Interviewer: This site on a bacterial anti-sigma factor mixes aromatic side chains with acidic and basic ones, mostly on helices. A binder has to cover the greasy parts without leaving buried charges unpaired.

The target sequence is: MKQTDEITIKLGKDEALVLFEFLSRINDKDSKEIFEDQAEQKTLWILEGQLEKQLVEPFKPDYKDIIKEARNKIRDEE

The starting minibinder, 86 residues long, is: GLLRKIQNLQREMREHIKESPEAFLGLGMRASAQIAREAAEEAKKDPKLAKTVEATNRVIAKMVKNKLRVNGMDVEQAIADYKAAQ

Folding the sequences together gives this model.
Amino acid sequence: MKQTDEITIKLGKDEALVLFEFLSRINDKDSKEIFEDQAEQKTLWILEGQLEKQLVEPFKPDYKDIIKEARNKIRDEE
Amino acid sequence: GLLRKIQNLQREMREHIKESPEAFLGLGMRASAQIAREAAEEAKKDPKLAKTVEATNRVIAKMVKNKLRVNGMDVEQAIADYKAAQ
Repeated sequence: MKQTDEITIKLGKDEALVLFEFLSRINDKDSKEIFEDQAEQKTLWILEGQLEKQLVEPFKPDYKDIIKEARNKIRDEE
Repeated sequence: GLLRKIQNLQREMREHIKESPEAFLGLGMRASAQIAREAAEEAKKDPKLAKTVEATNRVIAKMVKNKLRVNGMDVEQAIADYKAAQ
């Protein structure tokens, strides 16, 4: 168990892509209604930035296809 | 070609994301200006290149906005100050 002020989370590439796309959309809307405190909003800005540093796919022209495939791999069947 | 230049700009943005918010804003604005200057006519004639340009501009804008607001800055004011100093 770590004894520091930070934590480490491991995500698969598809999970990171789906989460990044979701955070990008939420953080773009400037929607304050879903937050109980601005600290939650800032934490999501920080999380979005951390994922952004790790991903090259958002720059690619086929990013929309990449995210569609990532969602397909993660989504539970109905 | 132009696609390679866009890819180089993308790499540069990622490599310098730890710089000060002001330095990173300048980098993003110059990257967007370079794309606009170099790509406008070709993008009108090539839908795939137009998609690439649009995606790149969107990501640059989002990276800059996020860098500024994480540092507690007013995004619109910071951009206005940068433009006024040019």

What kind of evidence do we have?

Designer: Every structure and every shift in binding is a computed prediction, unconfirmed by measurement. Each variant is built on the best design so far and compared with it.

Interviewer: Is binding preserved, improved or reduced following I60F?

Designer: Greatly improved, in the prediction. Ile60, on the binder's third helix, has no stable contact, whereas Phe60 rests against target Phe59, and binder Thr56 now meets that ring too. The larger aromatic side chain probably spans a gap that isoleucine cannot. I60F is carried forward.

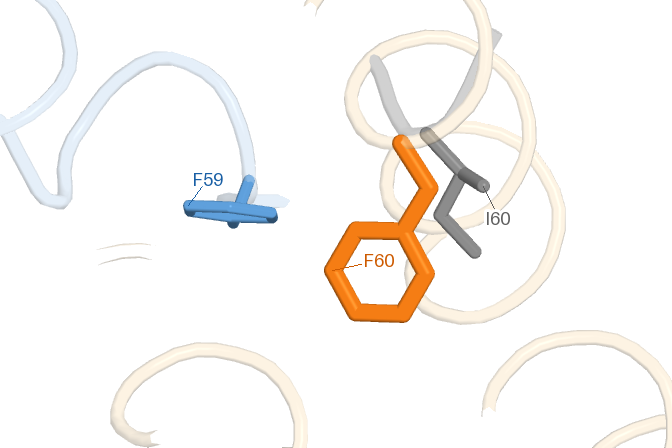
I60F beside target Phe59, with the old side chain gray, the new one orange and the target's residues blue. Throughout, dashed lines are the polar contacts of just the one model drawn; the discussion ignores those that don't recur across predictions.

Interviewer: Is T52W+N66Y predicted to strengthen or weaken binding?

Designer: To weaken it sharply, leaving no reliable binding arrangement. Binder Thr52 only grazes target Phe59 and Pro61, but binder Asn66 lies against target Trp45 and hydrogen-bonds to its backbone. Tyrosine may be too long for that close approach, though either substitution could be responsible.

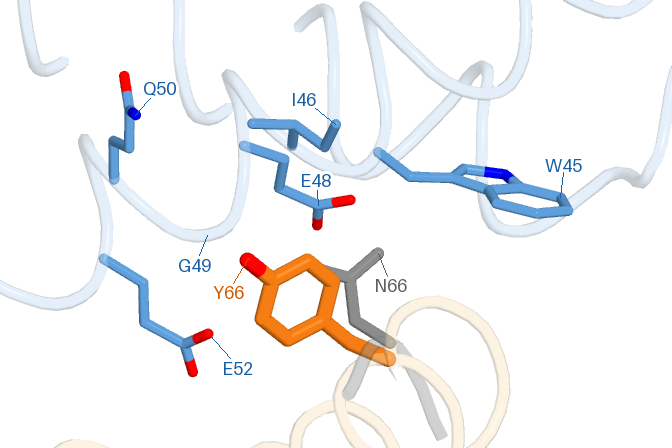
N66Y with target Trp45, Glu48, Gly49 and Glu52.

Interviewer: Is Q10F+A55Y+R69Y+V70D likely to make the binder stickier?

Designer: No, likely far less sticky, and its placement becomes uncertain. Binder Gln10 and Ala55 originally touch target Phe59. The binder also gives up Arg69, which pairs with target Glu48, and Val70, which covers target Trp45 and Ile46. Removing a salt bridge and putting charge against a greasy patch are both plausible costs.

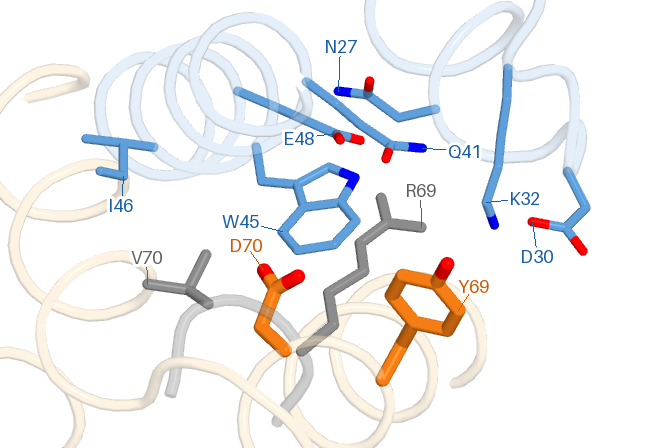
R69Y+V70D laid onto the earlier pose, near target Asn27, Trp45, Ile46 and Glu48.

Interviewer: Is V59A+K65R likely to strengthen binding?

Designer: No, it probably weakens it a great deal, and no dependable complex emerges. Binder Val59 sits against target Pro58 and Phe59, while binder Lys65 hardly reaches target Asp28. Alanine may leave a hollow in the hydrophobic contact, but its effect isn't separated from the arginine's.

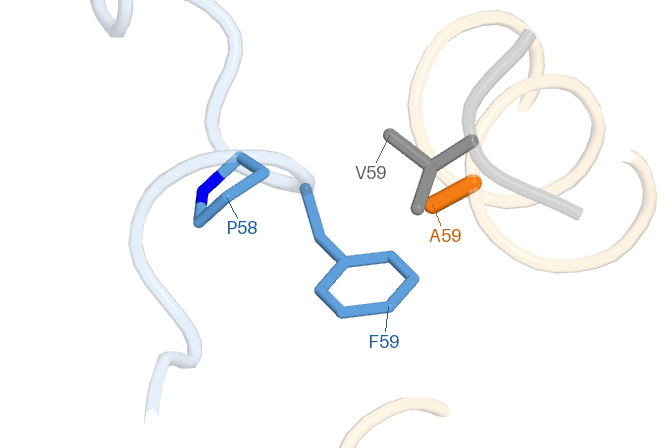
V59A beside target Pro58 and Phe59.

Interviewer: Does K51Y+F60I+K62R+V70I preserve, improve or reduce binding?

Designer: Predicted binding is greatly reduced. Binder Tyr51 adds target Lys60 to its Pro61 contact, binder Arg62 moves the salt bridge from target Asp28 to Glu48, and binder Ile70 gains a backbone hydrogen bond to target Lys42. But binder positions 60 and 56 both let go of target Phe59. That undoes the earlier gain and may outweigh the additions.

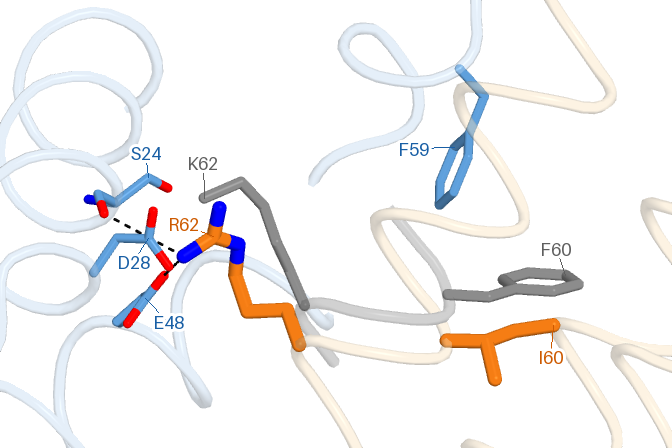
K62R+F60I with target Ser24, Asp28, Glu48 and Phe59.

Interviewer: Should T56G+R69Q strengthen or weaken binding?

Designer: It is predicted to weaken it severely, with no clear docking position. Glycine removes the binder's Thr56 side chain from target Phe59 and tends to loosen helices. Binder Arg69 touches target Asn27 and Trp45 and pairs with Glu48, and neutral glutamine cannot form that salt bridge. Either loss could matter.

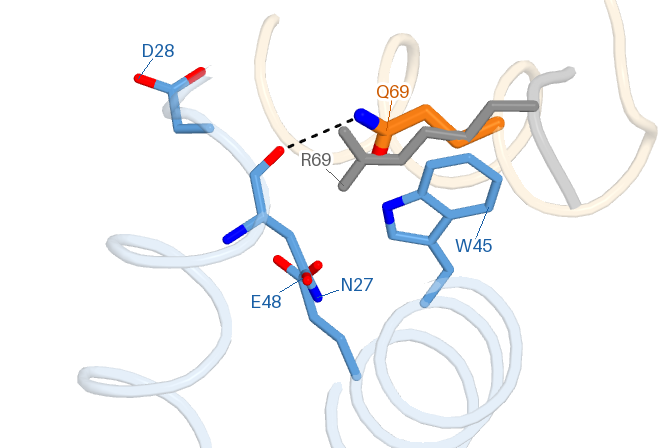
R69Q among target Asn27, Asp28, Trp45 and Glu48.

Interviewer: Would R14P+K51V+F60V+N66I make the binder stickier?

Designer: No, likely much less sticky, and the new contacts can't be trusted. Beforehand, binder Arg14 and Phe60 touch target Phe59, binder Lys51 meets target Pro61, and binder Asn66 bonds to the target's Trp45 backbone. Proline may disrupt the first helix, valine has less reach, and isoleucine's side chain cannot hydrogen-bond, so there are several suspects.

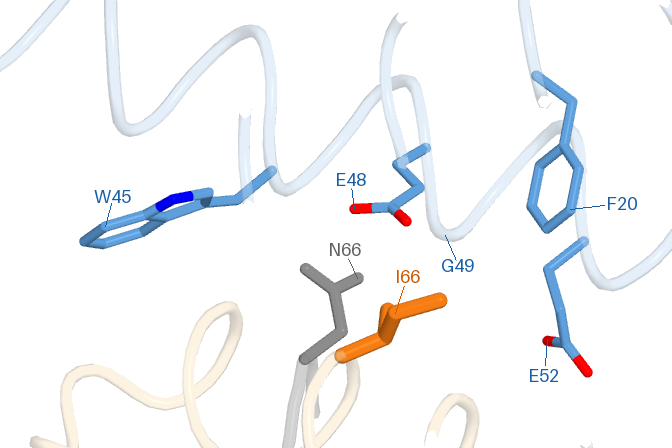
N66I with target Phe20, Trp45, Glu48 and Glu52.

Interviewer: Is K62I alone likely to strengthen binding?

Designer: No, it probably weakens it greatly. Binder Lys62 hydrogen-bonds to target Ser24 and pairs with Asp28, and isoleucine trades both for contact with target Phe20. Binder Arg58 picks up target Glu21 and Ser24, but the binder's Asn66 hydrogen bond and Arg69 salt bridge disappear. In this background, the new contacts apparently don't repay the losses.

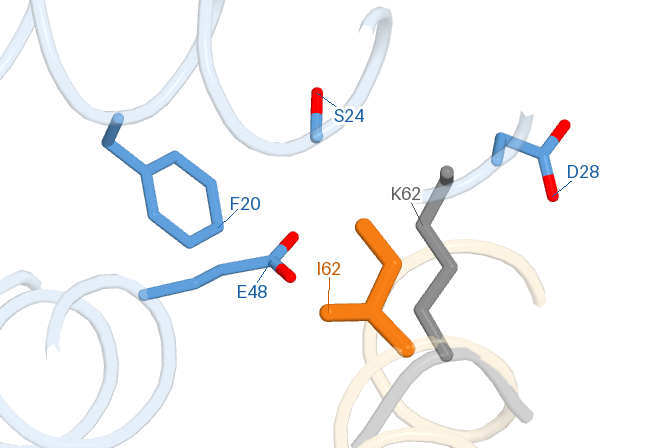
K62I with target Phe20, Ser24, Asp28 and Glu48.

Interviewer: How does binding fare following Q10I+R14Y+A55R+T56F?

Designer: It is predicted to fall steeply, and the binder finds no convincing position. All four original residues, from the binder's first and third helices, touch target Phe59. Bulkier replacements may crowd that ring, though no single substitution can be blamed.

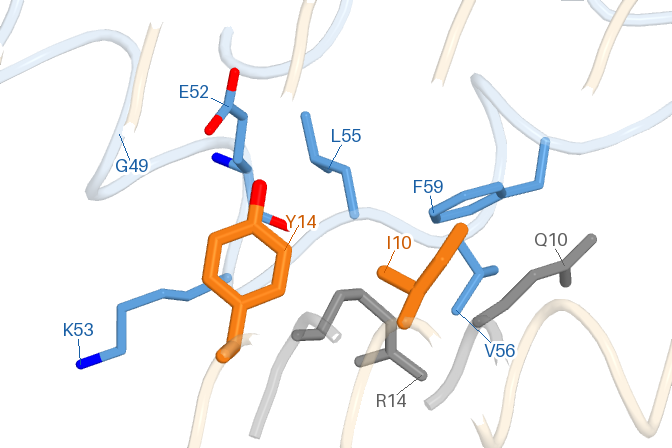
R14Y+Q10I laid onto the earlier pose, near target Lys53, Val56 and Phe59.

Interviewer: Is G26S+F60Y predicted to strengthen or weaken binding?

Designer: To weaken it greatly. Position 26, on the binder's second helix, has no lasting target contact either way. Binder Tyr60 loses phenylalanine's contact with target Phe59, and binder Thr56 loses it too. The added hydroxyl may be costly to bury, or serine may disturb the binder's own packing.

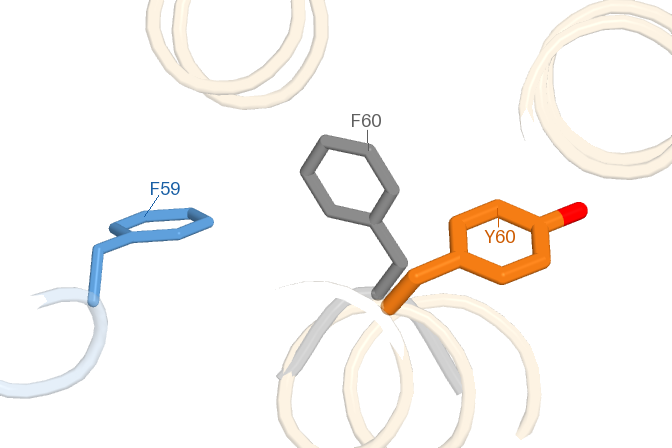
F60Y beside target Phe59.

Interviewer: Is K45A+V70I likely to make the binder stickier?

Designer: Yes, likely much stickier. Binder Ile70 keeps valine's contacts with target Trp45 and Ile46 and adds a backbone hydrogen bond to target Lys42. Its extra carbon may seat the end of the third helix better. Binder position 45 makes no regular contact before or after, but alanine could stabilize the second helix, so the credit stays with the pair. Both join Phe60 in the best design so far.

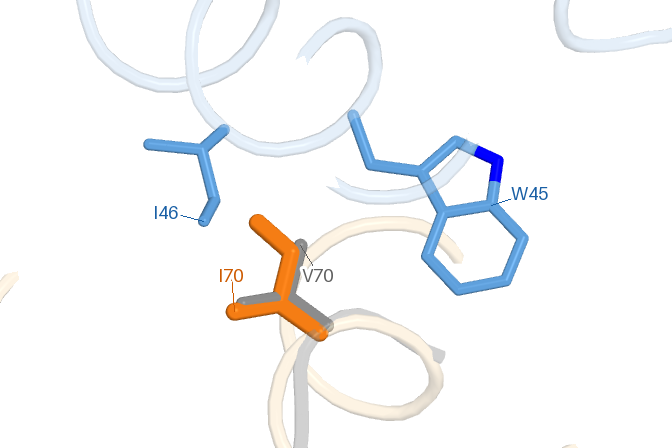
V70I beside target Trp45 and Ile46.

Interviewer: Is R14W likely to strengthen binding?

Designer: No, it probably weakens it severely, leaving the bound arrangement unresolved. Binder Arg14 now lies along target Lys53, Val56 and Phe59 and hydrogen-bonds to the Lys53 backbone. A broad, rigid tryptophan presumably cannot reproduce arginine's flexible stem and polar tip.

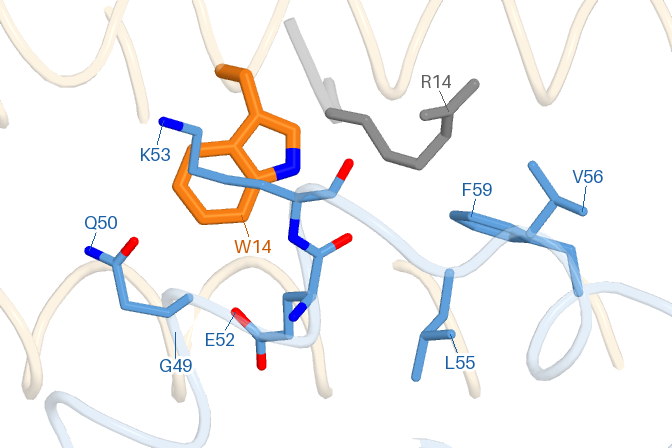
R14W laid onto the earlier pose, near target Lys53, Val56 and Phe59.

Interviewer: Is binding preserved, improved or reduced following K62I+I70V?

Designer: Reduced, as modelled. Binder Ile62 again exchanges polar bonds to target Ser24 and Asp28 for contact with Phe20, while binder Val70 loses the backbone bond to target Lys42. Binder Arg58 gains target Glu21 and Ser24, but binder Asn66 leaves target Trp45, suggesting a looser grip along the helix.

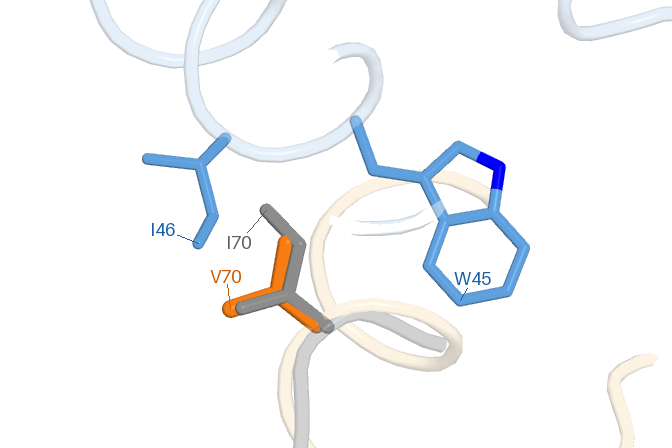
I70V beside target Trp45 and Ile46.

Interviewer: Is P21A+S32M expected to strengthen or weaken binding?

Designer: Expected to weaken it. Both positions lie on the binder's second helix, and neither engages the target consistently, before or after. Binder Arg14 loses its hold on target Lys53, which hints at an indirect shift, but the contacts don't explain why.

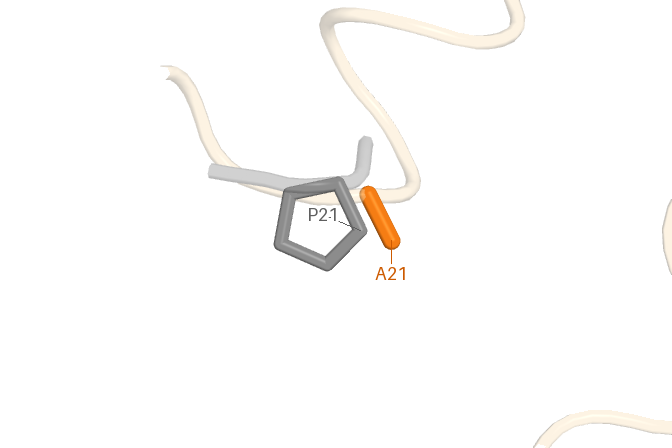
P21A, with no target residue close enough to be drawn.

Interviewer: Is R14H+K51L likely to make the binder stickier?

Designer: No, likely less sticky. Binder Leu51 keeps lysine's contact with target Pro61. Binder His14 bonds to target Glu52 and still touches Lys53, but loses that residue's backbone, along with target Val56 and Phe59. Contacts appear near the start of the binder's first helix while others vanish, so the binder may settle into a poorer fit.

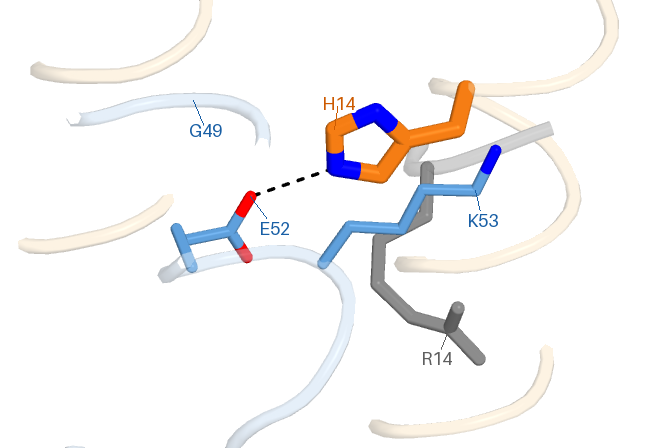
R14H with the old binder laid onto the new pose, near target Gly49, Glu52 and Lys53.

Interviewer: Is Q10S likely to strengthen binding?

Designer: No, it probably weakens it a great deal. Binder Ser10 still touches target Phe59, and binder Lys62 gains a salt bridge to target Glu48. However, binder Arg14 loses target Phe59 and the Lys53 backbone, and binder Asn66 stops resting against target Trp45. The longer glutamine may help keep the surrounding interface in position.

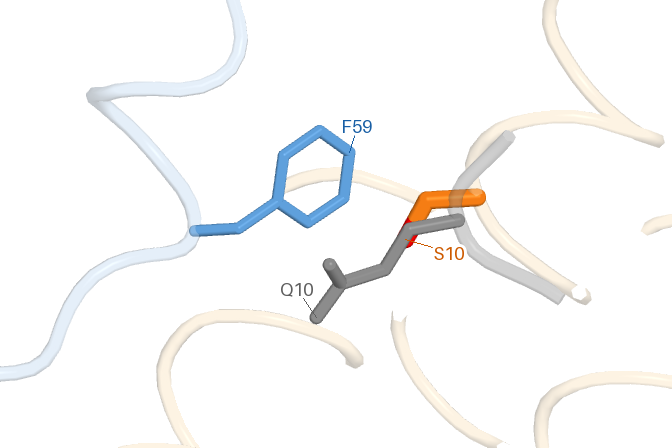
Q10S beside target Phe59.

Interviewer: Does R14M+A55E+F60M+M63A preserve, improve or reduce binding?

Designer: It greatly reduces predicted binding, with no trustworthy placement. Binder Arg14, Ala55 and Phe60 all border target Phe59, and binder Met63 touches target Glu52. The variant removes a hydrogen-bond donor and an aromatic ring, shortens a side chain and brings charge near a hydrophobic surface. Any of these could hurt.

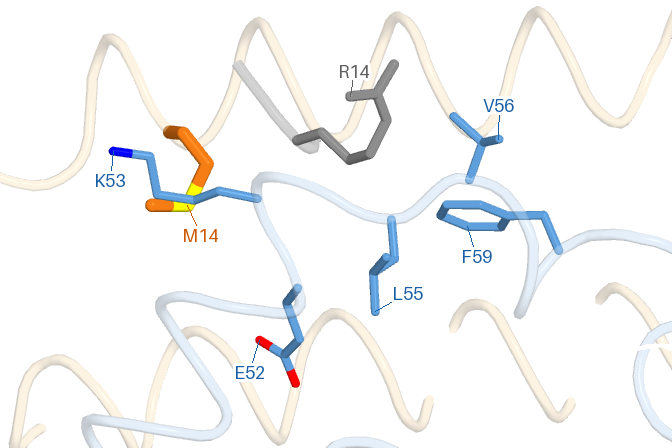
R14M laid onto the earlier pose, near target Glu52, Lys53, Val56 and Phe59.

Interviewer: Is K18D+K48E+K62I+I70V predicted to strengthen or weaken binding?

Designer: To strengthen it. Binder Lys18 and Lys48 have no persistent contacts, whereas Asp18, in a binder loop, forms a salt bridge with target Lys53, and the binder's Glu48 touches target Pro61. Binder Ile62 gives up lysine's polar bonds to lie against target Phe20 and Ser24. Binder Val70 loses target Lys42 but still covers Trp45 and Ile46. Meanwhile, binder Arg58 pairs with target Glu21, and binder Arg69 switches from target Glu48 to Asp28.

K62I+I70V alone lowers predicted binding in the same background, so the two charge reversals together make the difference, perhaps by suiting the target's lysines better. All four substitutions are carried forward.

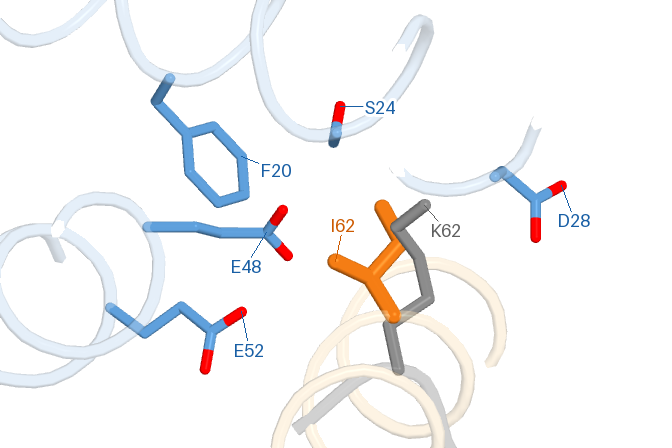
K62I among target Phe20, Ser24, Asp28, Glu48 and Glu52.

Interviewer: Is Q10H+E48A+K51Q+A55M likely to make the binder stickier?

Designer: No, likely far less sticky, with no well-defined complex. Binder Gln10 and Ala55 flank target Phe59, while binder Glu48 and Lys51 touch target Pro61. Methionine may overfill alanine's space, and the other substitutions may thin the packing, but their effects can't be separated.

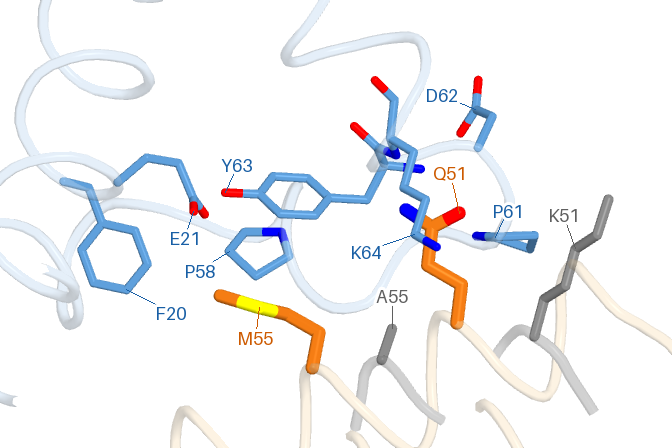
A55M+K51Q with target Phe20, Pro58, Pro61 and Tyr63.

Interviewer: Which design comes out best overall?

Designer: The one carrying K18D+K45A+K48E+I60F+K62I, with position 70 back at valine. It is predicted to bind far better than the start, and its interface is modelled with confidence.

Its sequence is: GLLRKIQNLQREMREHIDESPEAFLGLGMRASAQIAREAAEEAKADPELAKTVEATNRVFAIMVKNKLRVNGMDVEQAIADYKAAQ

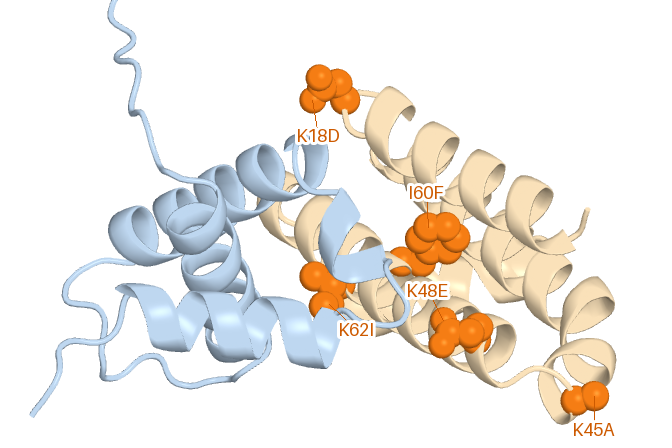
The whole final complex, with the target pale blue, the binder pale orange and side chains that differ from the start as orange spheres.

Interviewer: What does this target want from a binder?

Designer: The predictions favor a close fit around target Phe59. The clearest evidence supports phenylalanine at binder position 60, glutamine at 10 and arginine at 14, which also bonds to the target's Lys53 backbone. The binder's compact Ala55, Thr56 and Val59 complete the enclosure.

Around target Trp45, they favor a small hydrogen-bonding residue, binder Asn66, a long positive one, Arg69, and valine or isoleucine at 70, though that evidence comes from combined substitutions. At the edges, they favor acidic residues at binder positions 18 and 48, taken together. Isoleucine at binder position 62 appears in an improved variant only alongside that pair; without it, lysine is preferred.

They argue against crowding target Phe59, shortening binder Gln10, putting a bulky ring at binder position 14, or adding charge against the hydrophobic patches. They also favor judging a new contact by what the rest of the interface loses to make it.